Designing a nanobody against a DUF2141 domain

The binder covers a surface of strands and surrounding loops on a DUF2141 domain-containing protein from Sphingomonadales. Aromatic rings and prolines lie there among acidic and basic side chains.

Target sequence: MTITIAGLRNDKGVVQYCAAPRGSAFPDCEGTGVISGSVPISGQSATITLPRLANGEWAIAVFHDRNANGELDTFAGIPREGYGFSRNPGFRPRAPRFDEAVIELAGNANIDIRMRYLF

Starting nanobody: EVQLVESGGGLVQPGGSLRLSCTTSTSLDYIYAMGWYRQAPGKQRELVASITIFFPKKYADSMKGRFTISRDNARNTVFLEMNNLTTEDTAVYYCNALPFLESGGVGQYWGQGTQVTVSS

The predicted pose of the binder on its target:
Amino acid sequence: MTITIAGLRNDKGVVQYCAAPRGSAFPDCEGTGVISGSVPISGQSATITLPRLANGEWAIAVFHDRNANGELDTFAGIPREGYGFSRNPGFRPRAPRFDEAVIELAGNANIDIRMRYLF
Amino acid sequence: EVQLVESGGGLVQPGGSLRLSCTTSTSLDYIYAMGWYRQAPGKQRELVASITIFFPKKYADSMKGRFTISRDNARNTVFLEMNNLTTEDTAVYYCNALPFLESGGVGQYWGQGTQVTVSS
Repeated sequence: MTITIAGLRNDKGVVQYCAAPRGSAFPDCEGTGVISGSVPISGQSATITLPRLANGEWAIAVFHDRNANGELDTFAGIPREGYGFSRNPGFRPRAPRFDEAVIELAGNANIDIRMRYLF
Repeated sequence: EVQLVESGGGLVQPGGSLRLSCTTSTSLDYIYAMGWYRQAPGKQRELVASITIFFPKKYADSMKGRFTISRDNARNTVFLEMNNLTTEDTAVYYCNALPFLESGGVGQYWGQGTQVTVSS
């Protein structure tokens, strides 16, 4: 699976990601069976490659972690990170459900995710 | 509108522990981020810890390893577990919430604060 991230506000920090199988606590990326990691940002985009992902149903979440070096952004009081999900679900004033982001992986897949920023 | 109620503050000896709670009037699924802030007399309010619906927990460097933020979605509650407290941790601790707005973006709400006093 290859995931292309577009709409990054800047190239500071990294993109953190998780791929969550059905039955996980999506979008919570701390559950069993969740594949996670980080990738660098180039220009206003990033690429995530997951070549060994099992076939089946997955939901992908990505985060623009501006403070990859561990410092909190206290200037605005709360972290101002961007996020995105597989299938690019429209805005809802809540967390997306697994079924709103689910993709079926059968062999190779190319997934485009657009970043959203609330601030 | 989101209402926030803090509890769990009090007086504790140095080296002691406290657990702060912040209960919201709405499901945490509708809240992008929650945080704990503190303000000591004569100082600016500072972030202690935050948790978002999407990202890992974040902590100020001075609280690293001593404080833990967590949430219980079933009880609409965010916790701050504070260990190995020192007199420098004496402050009013405030809960903060950034709920999603239907128009996009987030709101901001503060609790009334709960006093933590660390003294021998």

Every structure and outcome here is computed, and none is measured. Numbering runs sequentially along each chain, without an antibody scheme. All substitutions are in the binder, and each variant is made from and compared with the template, the best design so far.

What does p.Pro56Asp/p.Phe100Asp do in CDR2 and CDR3? The variant ranks far lower and is dropped. In the template, Pro56 only grazes target Gln16, while Phe100 rests against target Phe91, Pro93, Arg94 and Leu118. The variant cannot be placed reliably. A charge on that largely nonpolar patch may be costly, though either aspartate could be responsible.

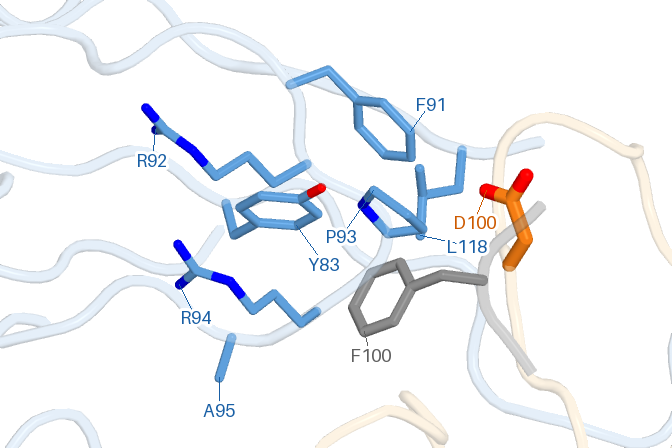
Binder p.Phe100Asp, laid onto the earlier pose near target Phe91, Pro93, Arg94 and Leu118, with the old side chain gray, the new one orange and target residues blue. The close-ups each come from a single predicted structure, whose polar contacts are dashed; a bond that most other predictions lack is treated as absent in the text.

How does p.Tyr32Phe/p.Phe55Ser/p.Phe100Ile fare across the three CDRs? It ranks about level, so the template stays. The pose shifts, and binder position 32 loses its hydrogen bond to the backbone of target Glu81 but picks up target Phe119. Ser55 still meets target Phe63, and Ile100 keeps the phenylalanine's partners, suggesting that a nonpolar side chain can serve there without a ring.

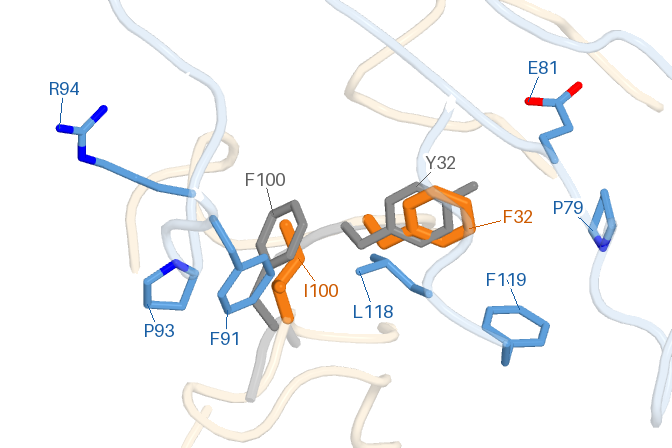
Binder p.Tyr32Phe/p.Phe100Ile near target Glu81, Phe91, Pro93, Leu118 and Phe119.

What follows from p.Phe100His/p.Leu101Met in CDR3? Predicted affinity falls sharply, and the template is retained. No dependable pose emerges. Binder Leu101 only brushes target Phe91 and Pro93 in the template, so the likelier cause is a polar histidine replacing the well-packed Phe100, although the two are not separated.

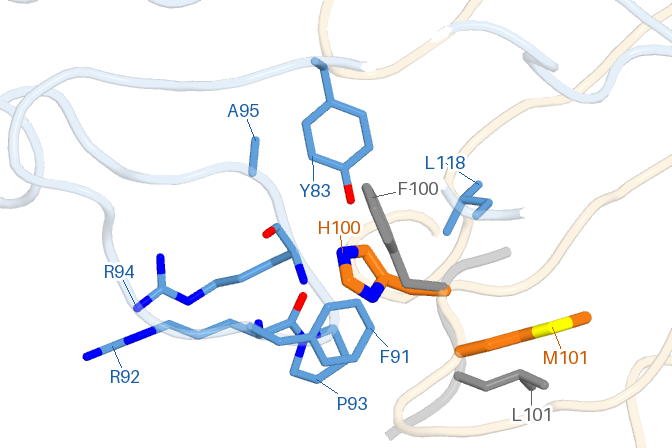
Binder p.Phe100His/p.Leu101Met near target Phe91, Pro93, Arg94 and Leu118.

How does p.Tyr30Met/p.Gly105Leu, in CDR1 and CDR3, compare? It is predicted to bind worse and is set aside. The template's Tyr30 lies against target Arg94, and its Gly105 skims target Leu118. With the new pose uncertain, lost ring packing and lost glycine flexibility both remain possible explanations.

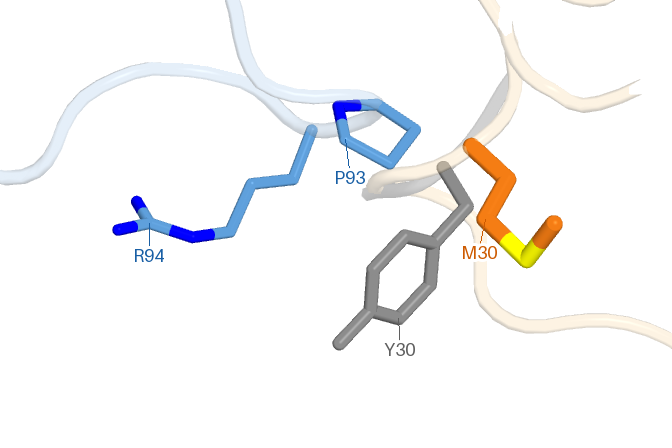
Binder p.Tyr30Met near target Pro93 and Arg94.

What about p.Gly104Leu alone in CDR3? It ranks lower and is not kept. Binder Gly104 makes only glancing contact with target Phe91, and the leucine variant has no trustworthy pose. Glycine allows backbone angles that other residues resist, which this loop may need.

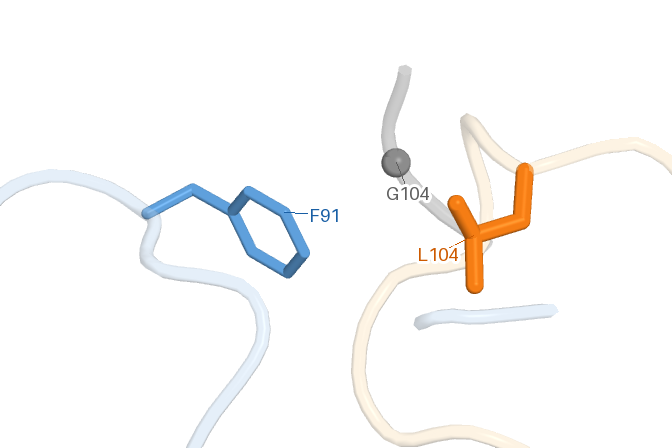
Binder p.Gly104Leu, laid onto the earlier pose near target Phe91.

What happens with p.Tyr30Met/p.Phe100Trp? The modelled interaction gets stronger, and this becomes the template. Trp100 keeps target Phe91, Pro93 and Arg94, trades Leu118 for Ala95, and hydrogen-bonds to target Tyr83. Its indole offers both a broad nonpolar face and an NH donor. Binder Met30 has less contact with target Arg94 than the tyrosine does, so tryptophan is the more plausible contributor, though it is not tested alone.

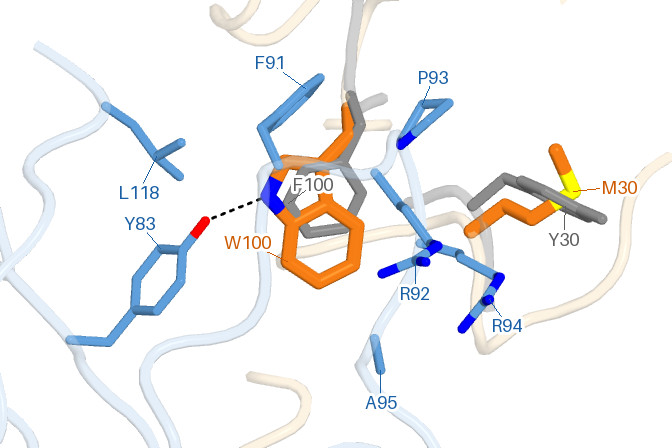
Binder p.Tyr30Met/p.Phe100Trp near target Tyr83, Phe91, Pro93, Arg94 and Ala95.

Where does p.Met30Tyr/p.Ile53Phe/p.Phe54Leu, in CDR1 and CDR2, lead? Predicted affinity rises, and all three substitutions carry forward. Tyr30 again lies on target Arg94. Phe53 retains the isoleucine's partners, target Pro27 and Ala95, and takes over target Tyr83 and Phe85 from the former Phe54. Leu54 covers target Pro27, Ala61, Phe63 and Phe85. Moving the ring along by one position seems to fill this hydrophobic patch better, but the gain belongs to the set.

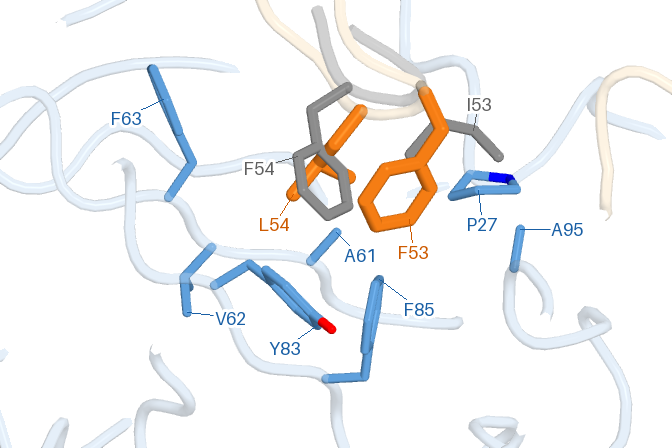
Binder p.Ile53Phe/p.Phe54Leu near target Pro27, Phe63, Tyr83, Phe85 and Ala95.

What is the effect of p.Phe55Val/p.Pro56Thr in CDR2? The variant ranks higher and replaces the template. Phe55 lies along target Gln16, Tyr17, Cys18 and Cys29, whereas the smaller Val55 sits by target Asp28 and Glu30. Thr56 keeps the proline's contact with target Phe63. Binder Lys57 gains a salt bridge to target Glu30, perhaps because the two substitutions let the loop settle differently.

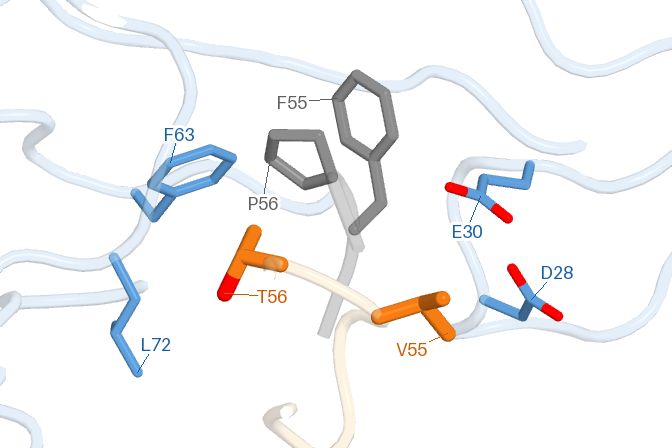
Binder p.Phe55Val/p.Pro56Thr, with the old binder laid onto the new pose, near target Asp28, Glu30 and Phe63.

How does p.Phe53Leu/p.Gly104Tyr turn out? It is predicted to bind much worse, and the template stands. The substitutions remove a ring that packs against target Pro27, Tyr83, Phe85, Ala95 and Pro96 and add bulk at a CDR3 glycine. No reliable pose results, and either change could account for that.

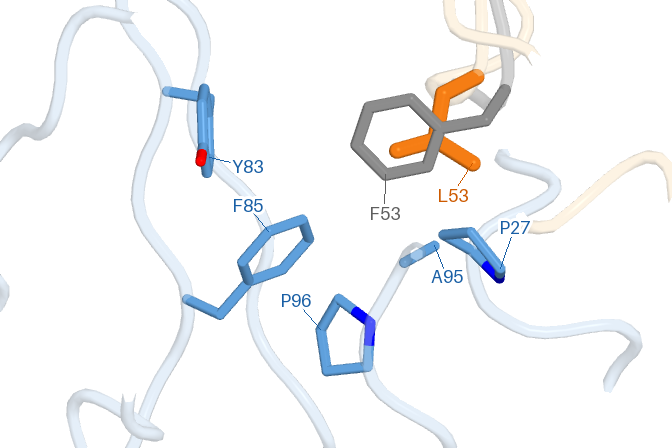
Binder p.Phe53Leu near target Pro27, Tyr83, Phe85, Ala95 and Pro96.

What does p.Thr52Ala do in CDR2? Predicted affinity falls, so the threonine stays. Neither side chain touches the target consistently. The Lys57 salt bridge to target Glu30 disappears, while binder Arg71 and Asn73 engage target Asp28. Thr52 may therefore act indirectly, by supporting the loop's shape.

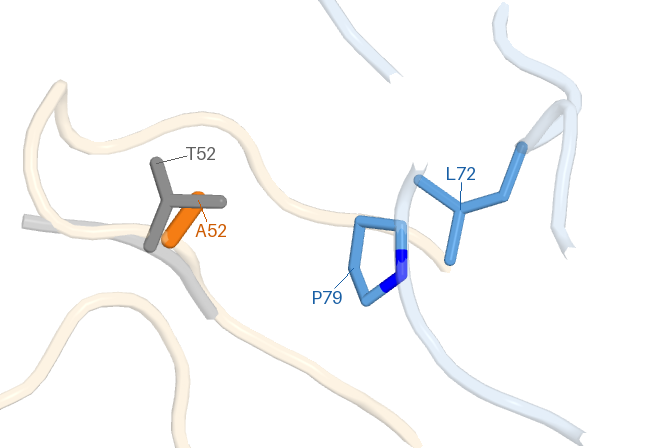
Binder p.Thr52Ala near target Leu72 and Pro79.

What does p.Gly104Tyr do by itself? The modelled interaction gets much weaker, and it is discarded. The glycine lightly touches target Phe91 and Leu118, but the tyrosine finds no lasting partner. Binder Trp100 still meets target Tyr83 yet loses the hydrogen bond, hinting at a disturbed CDR3. This substitution could explain the earlier paired result without any penalty from Leu53.

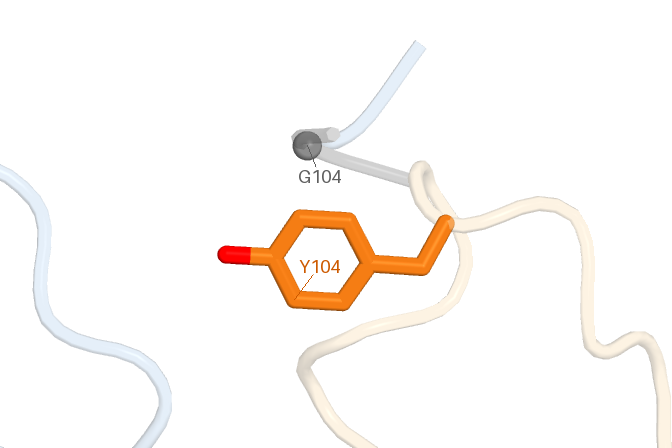
Binder p.Gly104Tyr, with the old binder laid onto the new pose and no target residue close enough to draw.

How does p.Ser50Gly/p.Leu54His in CDR2 compare? Predicted affinity is essentially unchanged, and the template remains. Binder position 50 has no consistent contact either way. His54 keeps target Phe63 and gives up Pro27 and Phe85, but hydrogen-bonds to target Glu81 and, backbone to backbone, to Cys29. The new polar contacts may offset the lost packing.

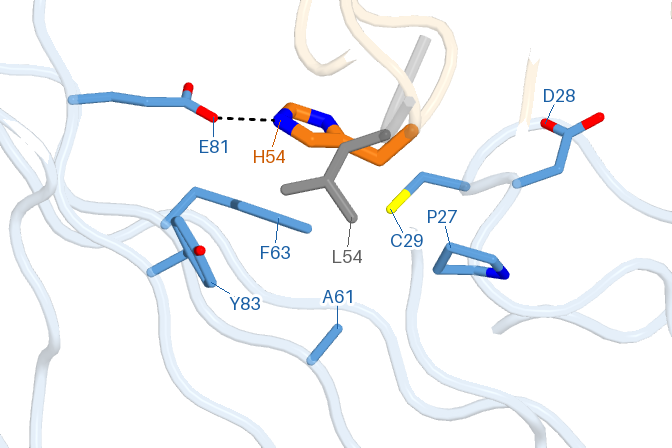
Binder p.Leu54His near target Pro27, Cys29, Phe63 and Glu81.

What comes of p.Thr56Val in CDR2? It is predicted to bind better and becomes the template. Both side chains rest on target Phe63, but valine has a methyl in place of the hydroxyl, probably a better match for an aromatic neighbor. Elsewhere, binder Tyr32 reaches target Arg80, framework Gln44 meets target Phe75, and framework Leu47 forms a backbone hydrogen bond with target Thr74.

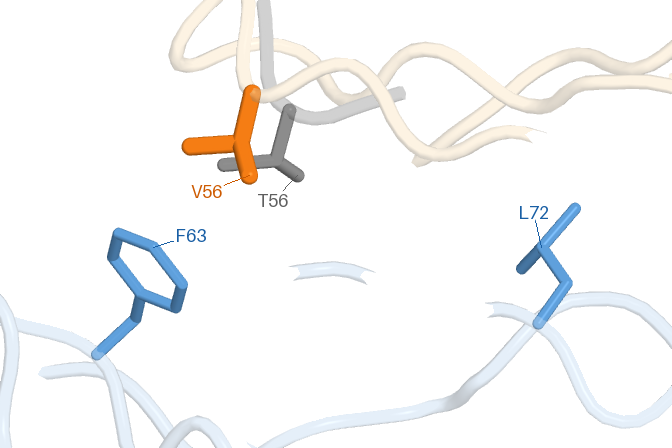
Binder p.Thr56Val near target Phe63 and Leu72.

How does p.Leu54Thr/p.Lys57Thr/p.Gly105His fare in CDR2 and CDR3? It ranks far lower and is not adopted. Thr54 keeps target Pro27 and the backbone bond to Cys29 but loses Phe63. Thr57 cannot replace the lysine's salt bridge to target Glu30, and His105, like glycine, merely skims target Leu118. The new contacts of binder Tyr32, Gln44 and Leu47 also vanish. The loss cannot be assigned to one substitution.

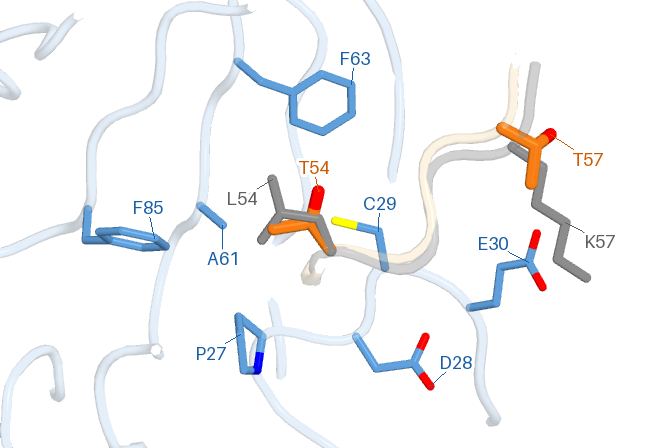
Binder p.Leu54Thr/p.Lys57Thr near target Pro27, Cys29, Glu30 and Phe63.

What happens when p.Phe53Ile restores the starting residue? Predicted affinity falls steeply, so phenylalanine is retained. Its ring spans target Pro27, Tyr83, Phe85, Ala95 and Pro96, of which isoleucine reaches only Ala95. With no ring at binder position 54 to compensate, the patch is apparently left underfilled.

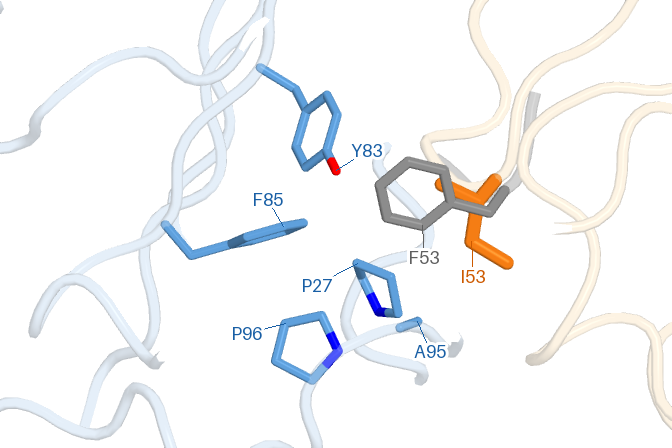
Binder p.Phe53Ile near target Pro27, Tyr83, Phe85, Ala95 and Pro96.

What is the result of p.Ser50Ile/p.Leu101Met in CDR2 and CDR3? The modelled interaction gets weaker, leaving the template in place. Ser50 touches target Ile78 in this template, while Ile50 meets Pro79 instead, and framework Tyr37 loses its packing and hydrogen bond with target Ile78. Binder position 101 stays peripheral. The bulkier Ile50 may displace that target loop, though its effect is not isolated.

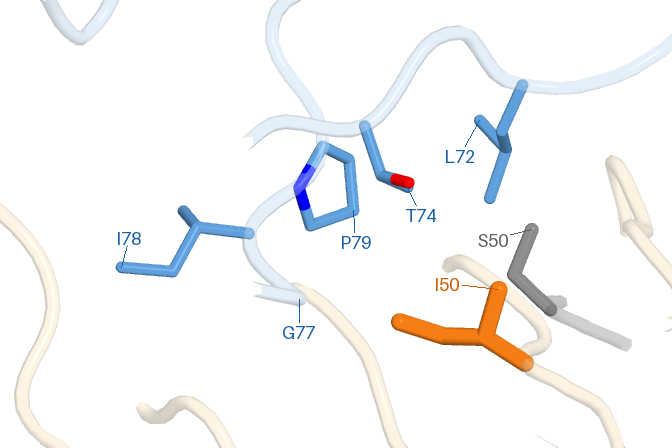
Binder p.Ser50Ile near target Thr74, Gly77, Ile78 and Pro79.

The best design overall carries p.Ile53Phe/p.Phe54Leu/p.Phe55Val/p.Pro56Val/p.Phe100Trp relative to the start. It ranks far higher than the starting nanobody, and its interface is predicted with confidence.

Final nanobody: EVQLVESGGGLVQPGGSLRLSCTTSTSLDYIYAMGWYRQAPGKQRELVASITFLVVKKYADSMKGRFTISRDNARNTVFLEMNNLTTEDTAVYYCNALPWLESGGVGQYWGQGTQVTVSS

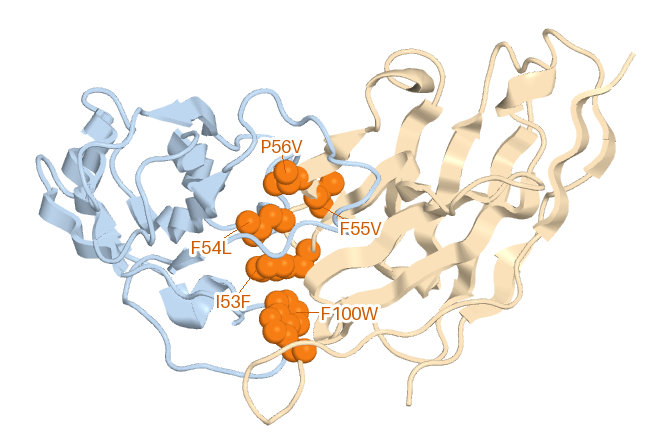
The whole final complex, with the target pale blue, the binder pale orange and side chains that differ from the start as orange spheres.

The predictions favor a binder with two aromatic anchors. Phe53 fills the patch around target Pro27, Tyr83, Phe85, Ala95 and Pro96, and Trp100 covers target Phe91 and Pro93 through Ala95 while hydrogen-bonding to Tyr83. Target Phe63 suits nonpolar Leu54 and Val56, although a variant with His54 ranks about level.

Around this core, the favored design places Tyr30 against target Arg94 and Tyr32 against target Tyr83 and Leu118. Its Lys57 pairs with target Glu30 and its Lys58 with target Asp65 and Glu81. Framework Tyr37 and Leu47 hold the target loop around Ile78, next to a small residue at binder position 50.

The clearest changes to avoid in the binder, by these predictions, are isoleucine in place of Phe53, a bulky replacement for Gly104, and alanine at Thr52. Aspartate or histidine at 100 and larger residues at 50 or 105 also look unfavorable, though they are only tested alongside other substitutions.